Mutating a nanobody against an antibiotic biosynthesis monooxygenase family protein

The target was an antibiotic biosynthesis monooxygenase family protein from Alphaproteobacteria, with this sequence: MQHALVDNLVMLAELTVKPDKIEEFLAYTVENLNLSRSYPGNIKFDILINETQPDKVIFYEVWESPKAQQEYMAWRIRAGDLTKLLSLLSGEPKFTPLRSIAT

The site combined a helical surface with neighbouring strands and loops. The binder, a nanobody, started as: EVQLLESGGGLVQPGGSLRLSCAASGFTVSDYGVSWVRQAPGKGPEWVSGISPEEDTIYYADSVQGRFTISRDNSKNTLYLQMNSLRAEDTAVYYCARLEWYYEDDDDYVFNLFSRGQGTLVTVSS

The predicted pose of the binder on its target:
Amino acid sequence: MQHALVDNLVMLAELTVKPDKIEEFLAYTVENLNLSRSYPGNIKFDILINETQPDKVIFYEVWESPKAQQEYMAWRIRAGDLTKLLSLLSGEPKFTPLRSIAT
Amino acid sequence: EVQLLESGGGLVQPGGSLRLSCAASGFTVSDYGVSWVRQAPGKGPEWVSGISPEEDTIYYADSVQGRFTISRDNSKNTLYLQMNSLRAEDTAVYYCARLEWYYEDDDDYVFNLFSRGQGTLVTVSS
């Protein structure tokens, strides 16, 4: 079987940030961005803001494998970073795995 | 097998207090981010408070800051939520939740951020 089973994982994380915490959220996530981009198996990590709904933030992530993304998330959870992030959100983040059909 | 058992809910008057407990088994609570999450009738889940793993850094939602206190007893593998100065808007089912990241194996990459218990109902009314 070809490498399709270990193809890159695209992960879309949708986060709704508390309106009074948007500056803190952006500063925190930008401060940590190099850690995310340097983690083994990360190909891309972009922080995007909805232009008409500035409390809607998207992380666009590309990982070499689902395993790499899983290890990254476990590392961030054990470091306490997810607990901090949740404190800044209005609700639970939504994670959607995607596959690139065309680039 | 991971289990989280919430208890301590009930009916209280506004201004009253309750203490919720969450007995955990199948994992060590200090190794994971643990939280209280609540769901009011007709609303989506709301994260209330959490303790980071190992370092005991504690966070609260603005709506409960100064009124609720989260704590963890590692010797009993138990998470607590002391709720004071309760208000009608605190009425909800309260869940103890463990932060984790895992697949549900069903030919899709279905990812989950929380494992949670069955919850305990808190009703704040006159």
């Amino acid at each position: 079987m070809q490498h399709a089973l270990v193809d890159n994982l695209v992960m879309l994380a949708e986060l709704t940030v508390k309106p009074d915490k948007i500056e803190e959220f952006l500063a925190y996530t930008v401060e940590n961005l190099n850690l995310s981009r340097s983690y083994p198996g990360n190909i891309k990590f972009d922080i995007l803001i909805n232009e008409t709904q500035p409390d809607k933030v998207i992380f666009y992530e590309v990982w070499e494998s689902p395993k790499a993304q899983q290890e990254y998330m476990a590392w961030r959870i054990r470091a306490g970073d997810l607990t901090k992030l949740l404190s800044l959100l209005s609700g639970e983040p939504k994670f959607t795995p995607l596959r690139s059909i065309a680039t | 097998e991971v289990q989280l058992l919430e208890s301590g809910g009930g009916l209280v008057q506004p201004g009253g207090s309750l203490r919720l407990s969450c007995a955990a088994s199948g994992f060590t609570v200090s190794d994971y981010g643990v939280s209280w999450v609540r769901q009011a009738p007709g609303k989506g889940p709301e994260w209330v408070s959490g303790i980071s793993p190992e370092e005991d850094t504690i966070y609260y939602a603005d709506s409960v800051q100064g009124r609720f206190t989260i704590s963890r007893d590692n010797s009993k593998n138990t998470l607590y939520l002391q709720m004071n100065s309760l208000r009608a808007e605190d009425t909800a089912v309260y869940y103890c939740a463990r932060l984790e990241w895992y697949y549900e194996d069903d030919d899709d990459y279905v990812f989950n951020l929380f494992s949670r218990g069955q919850g305990t109902l808190v009703t704040v009314s006159s």

Numbering runs sequentially along each chain, not by an antibody scheme. All structures and binding effects described here were predicted by computer, not measured.

Initially, the binder's CDR3 covered a largely hydrophobic patch including target M11, P66, M73, I77, L82, F95 and P97. CDR1 and CDR2 met the stretch from target R78 to S87, and the framework reached target L86, S87 and E92. Each candidate was made from, and compared with, the best design so far, called the parent. All mutations were in the binder.

The first candidate changed S to G at position 30, P to V at 53, E to D at 100 and Y to L at 109. It was predicted to impair binding. Binder L109 kept target P66 but lost P97, while V53 left target G80 and only grazed R78. Thinner packing may explain the result.

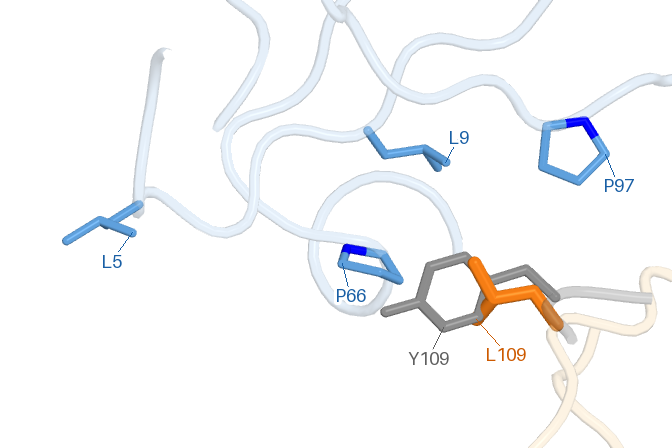
Y to L at position 109, with the old side chain gray, the new one orange, and target L9, P66 and P97 blue. These views use one predicted model apiece and draw its polar contacts as dashes; the text follows the consensus of the predictions, so the two can differ.

Changing G to I at position 50, L to V at 99 and L to F at 113 was predicted to destabilize the complex severely. No reliable binding pose emerged. In the parent, L99 had rested against target I77, L82, T83 and L86, which a shorter valine might struggle to reach.

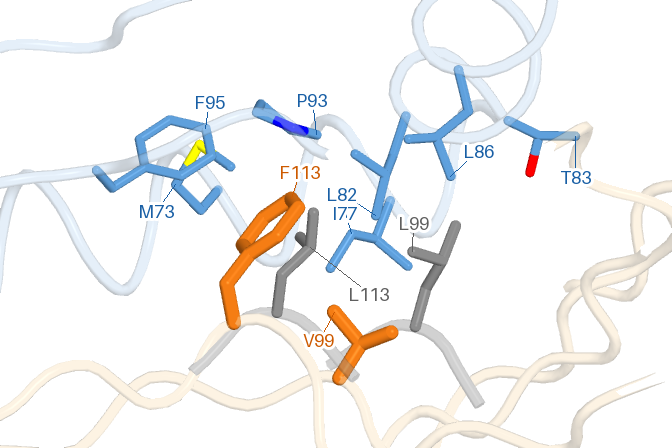
L to F at 113 and L to V at 99, near target I77, L86 and P93.

Next came S to N at position 52, Y to K at 59 and W to R at 101, which greatly impaired predicted binding. The binder could not be placed with confidence. Its W101 had covered target M73 and F95, hydrophobic neighbours probably ill suited to a charged arginine.

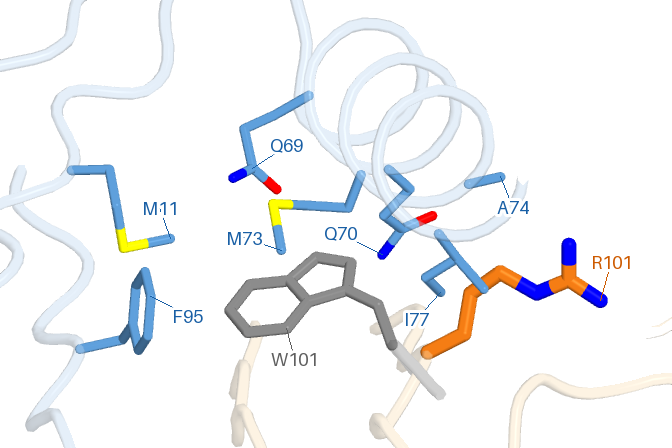
W to R at 101, among target Q69, M73 and F95.

A candidate with G to L at position 50, E to D at 55, Y to R at 59 and F to Y at 111 was predicted to be far less stable in complex. Its pose was uncertain. Leucine may have crowded target T83, or the new hydroxyl may have sat poorly beside nonpolar target M11 and P97.

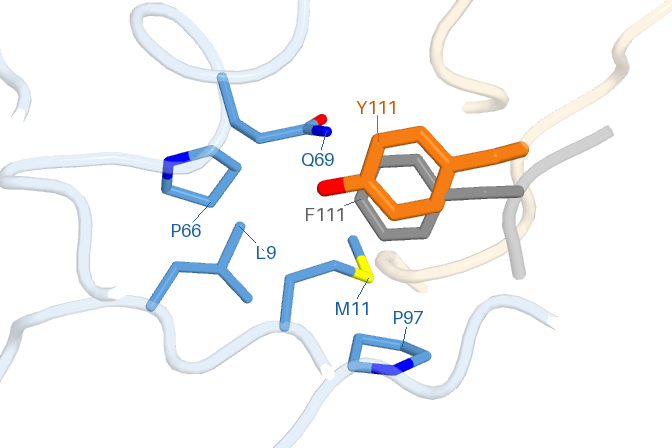
F to Y at 111, near target M11 and P97.

Mutating P to D at position 53, Y to M at 103 and F to N at 114 sharply impaired predicted binding and left no dependable pose. Each mutation removed a ring that had lain against the target, including binder F114 on target L86, so lost packing was a plausible cause.

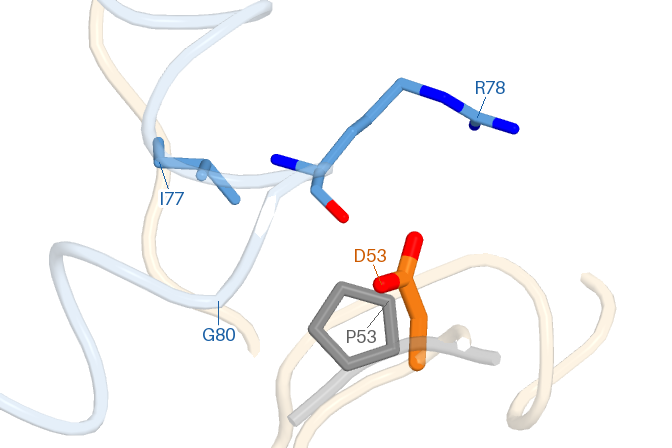
P to D at 53, overlaid on the parent's pose beside target R78 and G80.

Another candidate changed G to A at position 33, S to A at 52 and D to E at 106. It was predicted to stabilize the complex and became the parent. Both alanines gained light contact with target I77, while binder E106 had no steady partner. Nearby, binder E54 settled against target R78 and A79 and formed a hydrogen bond between its backbone and that of R78. The small nonpolar groups may have helped seat CDR2, though no mutation was tested alone.

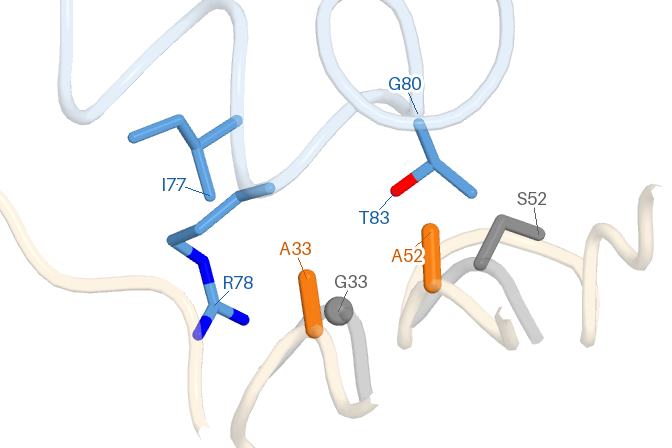
S to A at 52 and G to A at 33, near target I77, R78 and T83.

With P to L at position 53, Y to D at 59 and Y to F at 102, the complex was predicted to be destabilized. Binder Y59 had leaned on target T83 and K84, whereas the short aspartate only brushed K84 and S87, suggesting that the ring's surface mattered. The other mutated positions kept their contacts, but binder D31 lost its backbone hydrogen bond to target R78.

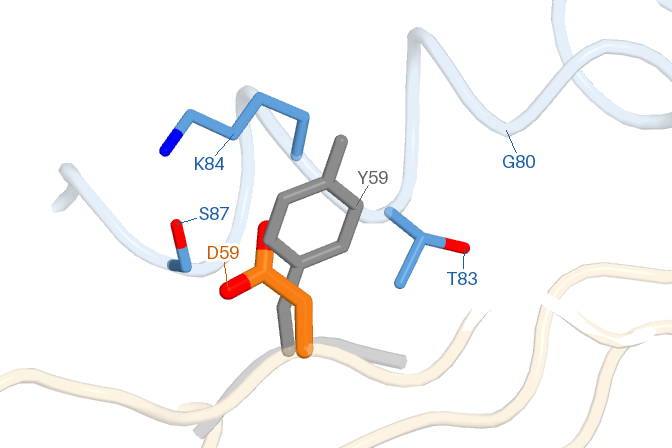
Y to D at 59, beside target T83, K84 and S87.

G to A at position 50, alone, was predicted to impair binding. The added methyl pressed against target T83, but binder D31 and E54 lost their hydrogen bonds to target R78. Even this small group seemed to disturb the neighbouring loops, a reminder that a closer contact can cost more than it brings.

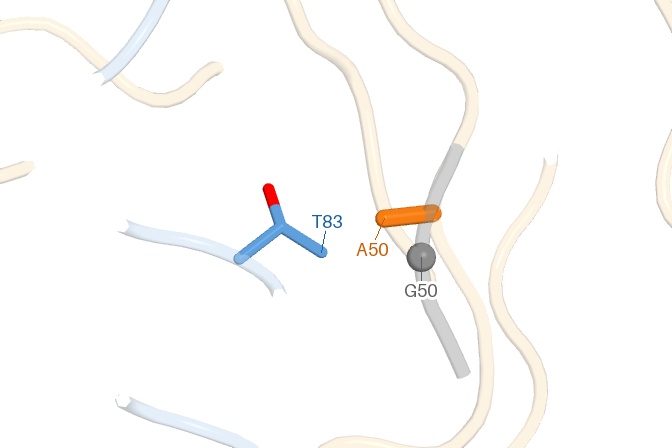
G to A at 50, next to target T83.

Combining P to V at position 53, W to F at 101 and Y to T at 102 left predicted binding about the same. Binder F101 gained target M11 but gave up Q70 and the hydrogen bond to Q69. Binder V53 and T102 kept their predecessors' contacts, and the parent was retained.

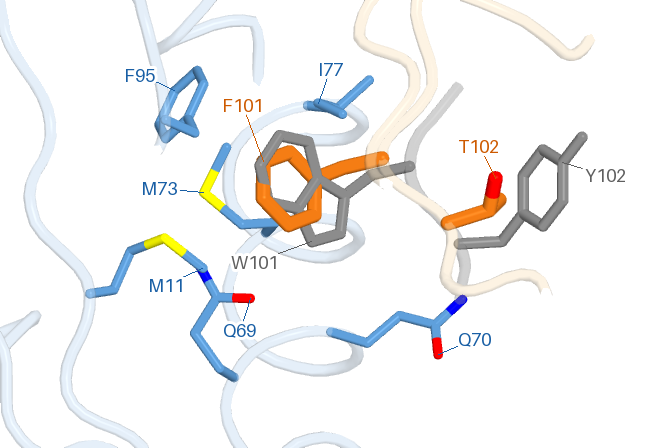
W to F at 101 and Y to T at 102, near target M11, Q69 and Q70.

The following candidate carried G to Y at position 50, E to F at 54, L to V at 99 and Y to H at 102. A large destabilization was predicted, with no trustworthy pose. Since even alanine had been unfavourable at position 50, tyrosine there was a reasonable suspect.

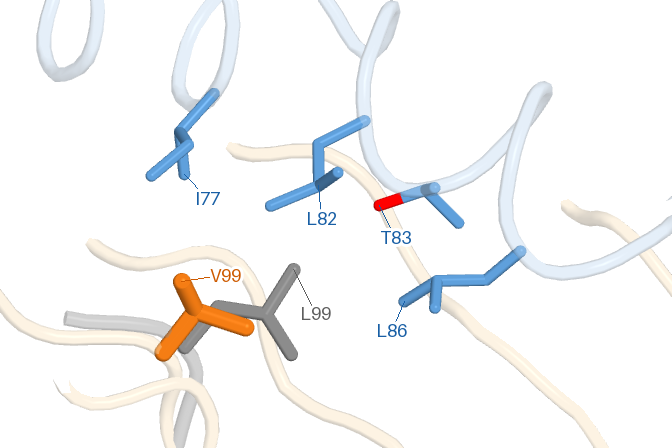
L to V at 99, overlaid on the parent's pose near target I77, L82 and L86.

D to E at position 31, A to D at 33 and L to A at 99 together impaired predicted binding. Binder D33 gained a hydrogen bond to target T83, but A99 no longer reached target L82 or L86, and binder positions 31 and 54 let go of target R78. The new polar contact apparently could not offset these losses.

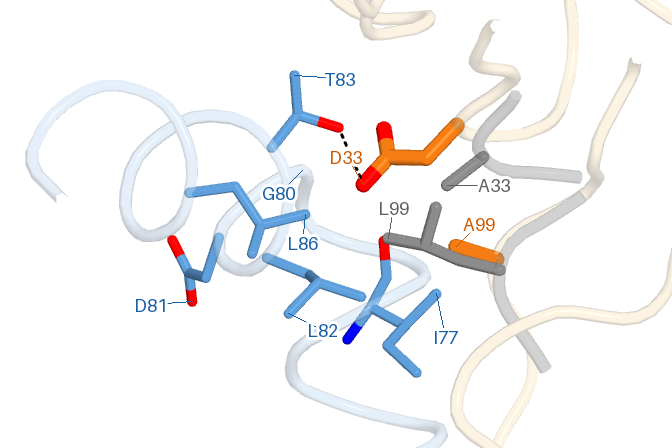
L to A at 99 and A to D at 33, near target L82, T83 and L86.

W to F at position 101, now on its own, was predicted to improve binding and was carried forward. Phenylalanine stayed against target Q69, M73 and F95, while losing Q70 and the hydrogen bond to Q69. The smaller ring may have fitted more comfortably, but the contacts alone did not explain the gain.

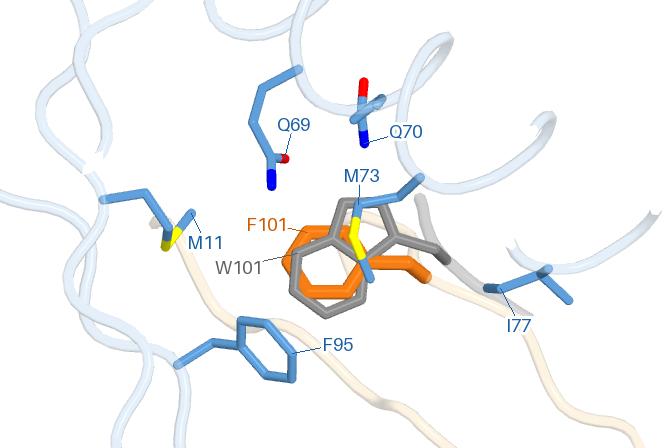
W to F at 101, among target Q69, M73 and F95.

On this parent, D to L at position 31, Y to I at 109 and F to I at 111 made little difference to predicted stability. Binder L31 lost target R78, I109 held only target P97, and I111 traded target M11 and P97 for F95. A new hydrogen bond from binder Y103 to target Q69 may have compensated.

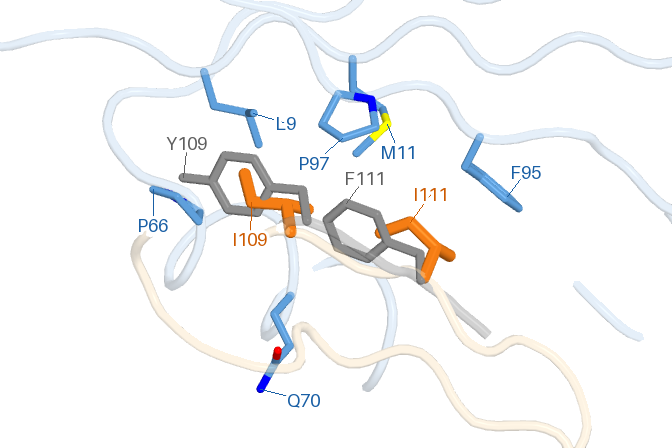
F to I at 111 and Y to I at 109, near target F95 and P97.

Shortening E to D at position 54 was predicted to be roughly neutral. The residue lost its hold on target R78 and A79. Elsewhere, perhaps balancing this, binder Y103 hydrogen-bonded to target Q69 and binder F111 shifted from target M11 to F95.

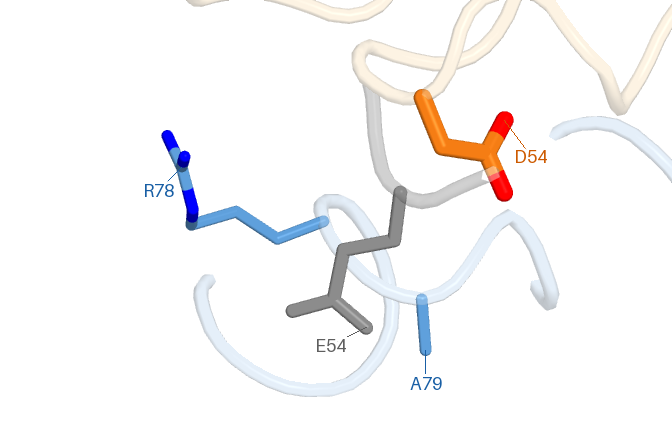
E to D at 54, beside target R78 and A79.

Lengthening D to E at position 31 left predicted binding essentially unchanged. The backbone hydrogen bond to target R78 gave way to a glancing contact, suggesting that this bond was dispensable.

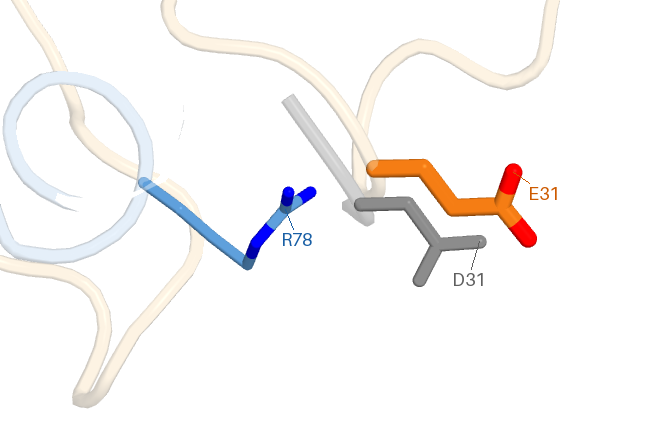
D to E at 31, beside target R78.

E to D at position 100, Y to L at 109 and F to P at 111 were predicted neither to stabilize nor to destabilize the complex appreciably. Binder L109 kept target P66 and P97, P111 lay against target F95 and P97, and D100 still skimmed target I77. This patch appeared to accept aliphatic side chains in place of aromatic ones.

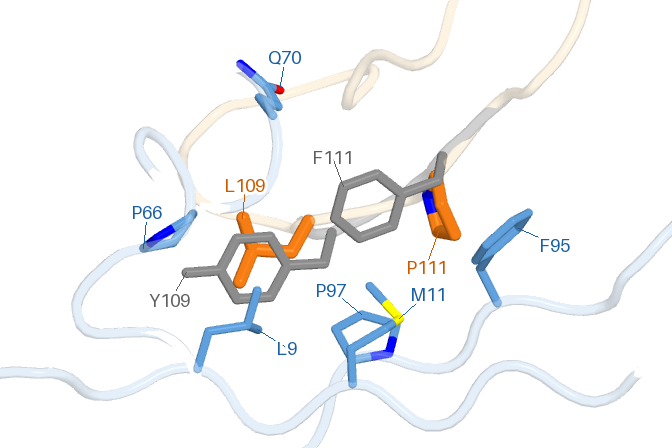
Y to L at 109 and F to P at 111, near target P66, F95 and P97.

For A to M at position 33, P to E at 53 and E to L at 54, the prediction was heavily impaired binding. Without a credible pose the cause remained unclear, although methionine may have been too large for the space beside target I77 and T83.

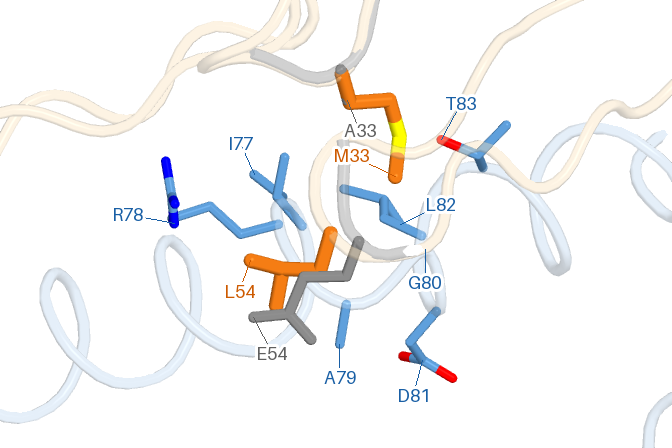
A to M at 33 and E to L at 54, overlaid on the parent's pose near target I77, R78 and T83.

A further candidate changed S to G at position 30, P to V at 53, E to D at 54 and Y to L at 109. Predicted to improve binding, it became the parent. Binder D54 kept the glutamate's contacts and added a salt bridge to positively charged target R78, against which binder V53 also rested. Binder L109 extended beyond target P66 and P97 to L9, L98 and R99, while G30 made no lasting contact. Three of these mutations had appeared in the first candidate, and the fourth had been neutral alone, so their value seemed to depend on the surrounding sequence.

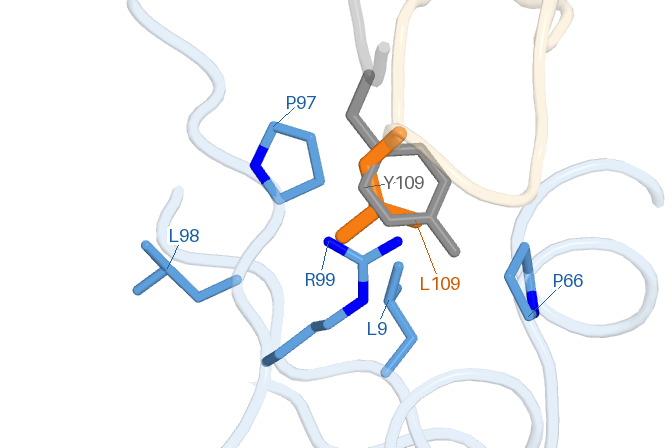
Y to L at 109, among target L9, P66, P97, L98 and R99.

V to L at position 34, I to K at 58 and Y to T at 102 were predicted to destabilize the complex. Binder T102 sat more firmly on target Q70, but binder D107 lost a backbone hydrogen bond to target R99, and F114 left target L86. Positions 34 and 58 had no steady target contact, so any effect of theirs was probably indirect.

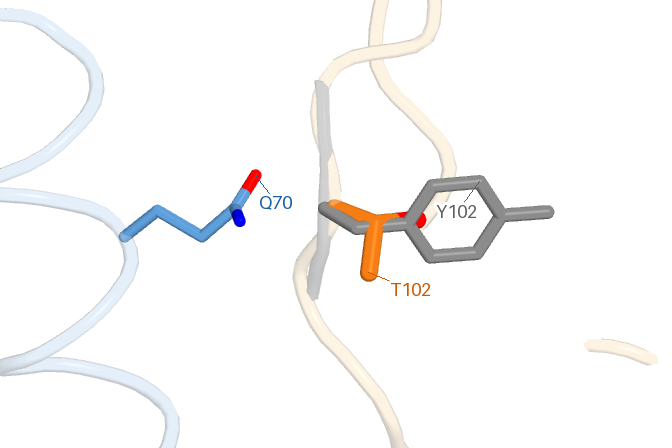
Y to T at 102, next to target Q70.

The best design was therefore the standing parent, carrying the new residues G30, A33, A52, V53, D54, F101, E106 and L109. It was predicted to bind far better than the start, with a confidently modelled interface. Its sequence was: EVQLLESGGGLVQPGGSLRLSCAASGFTVGDYAVSWVRQAPGKGPEWVSGIAVDEDTIYYADSVQGRFTISRDNSKNTLYLQMNSLRAEDTAVYYCARLEFYYEDEDDLVFNLFSRGQGTLVTVSS

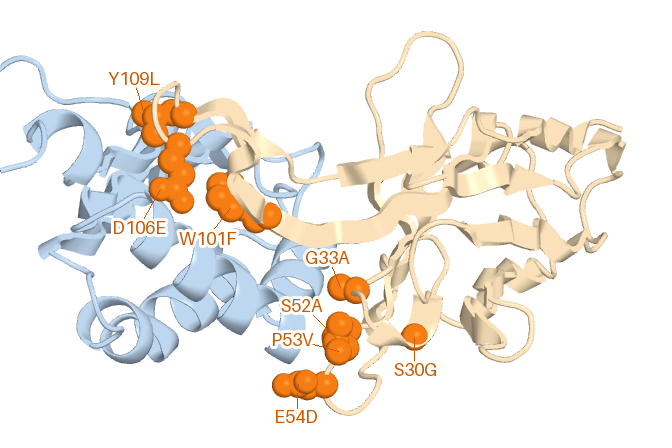
The final complex, with the target pale blue, the binder pale orange and side chains that differ from the start as orange spheres.

Against this target, the predictions favoured a hydrophobic CDR3 face: leucine at 99 on target I77 and L82, phenylalanine over tryptophan at 101 beside target M73, and nonpolar side chains at 109 and 111 around target P97. Polar contacts bordered it, joining binder Y103 to target Q69, binder R116 to target E92 and, in the final combination, binder D54 to target R78. Around target T83, they favoured glycine at 50, alanines at 33 and 52, and tyrosine at 59. They argued most directly against added bulk at position 50. On the weaker evidence of combined mutations, they also discouraged shortening binder L99 or placing a charge at 53, 59 or 101.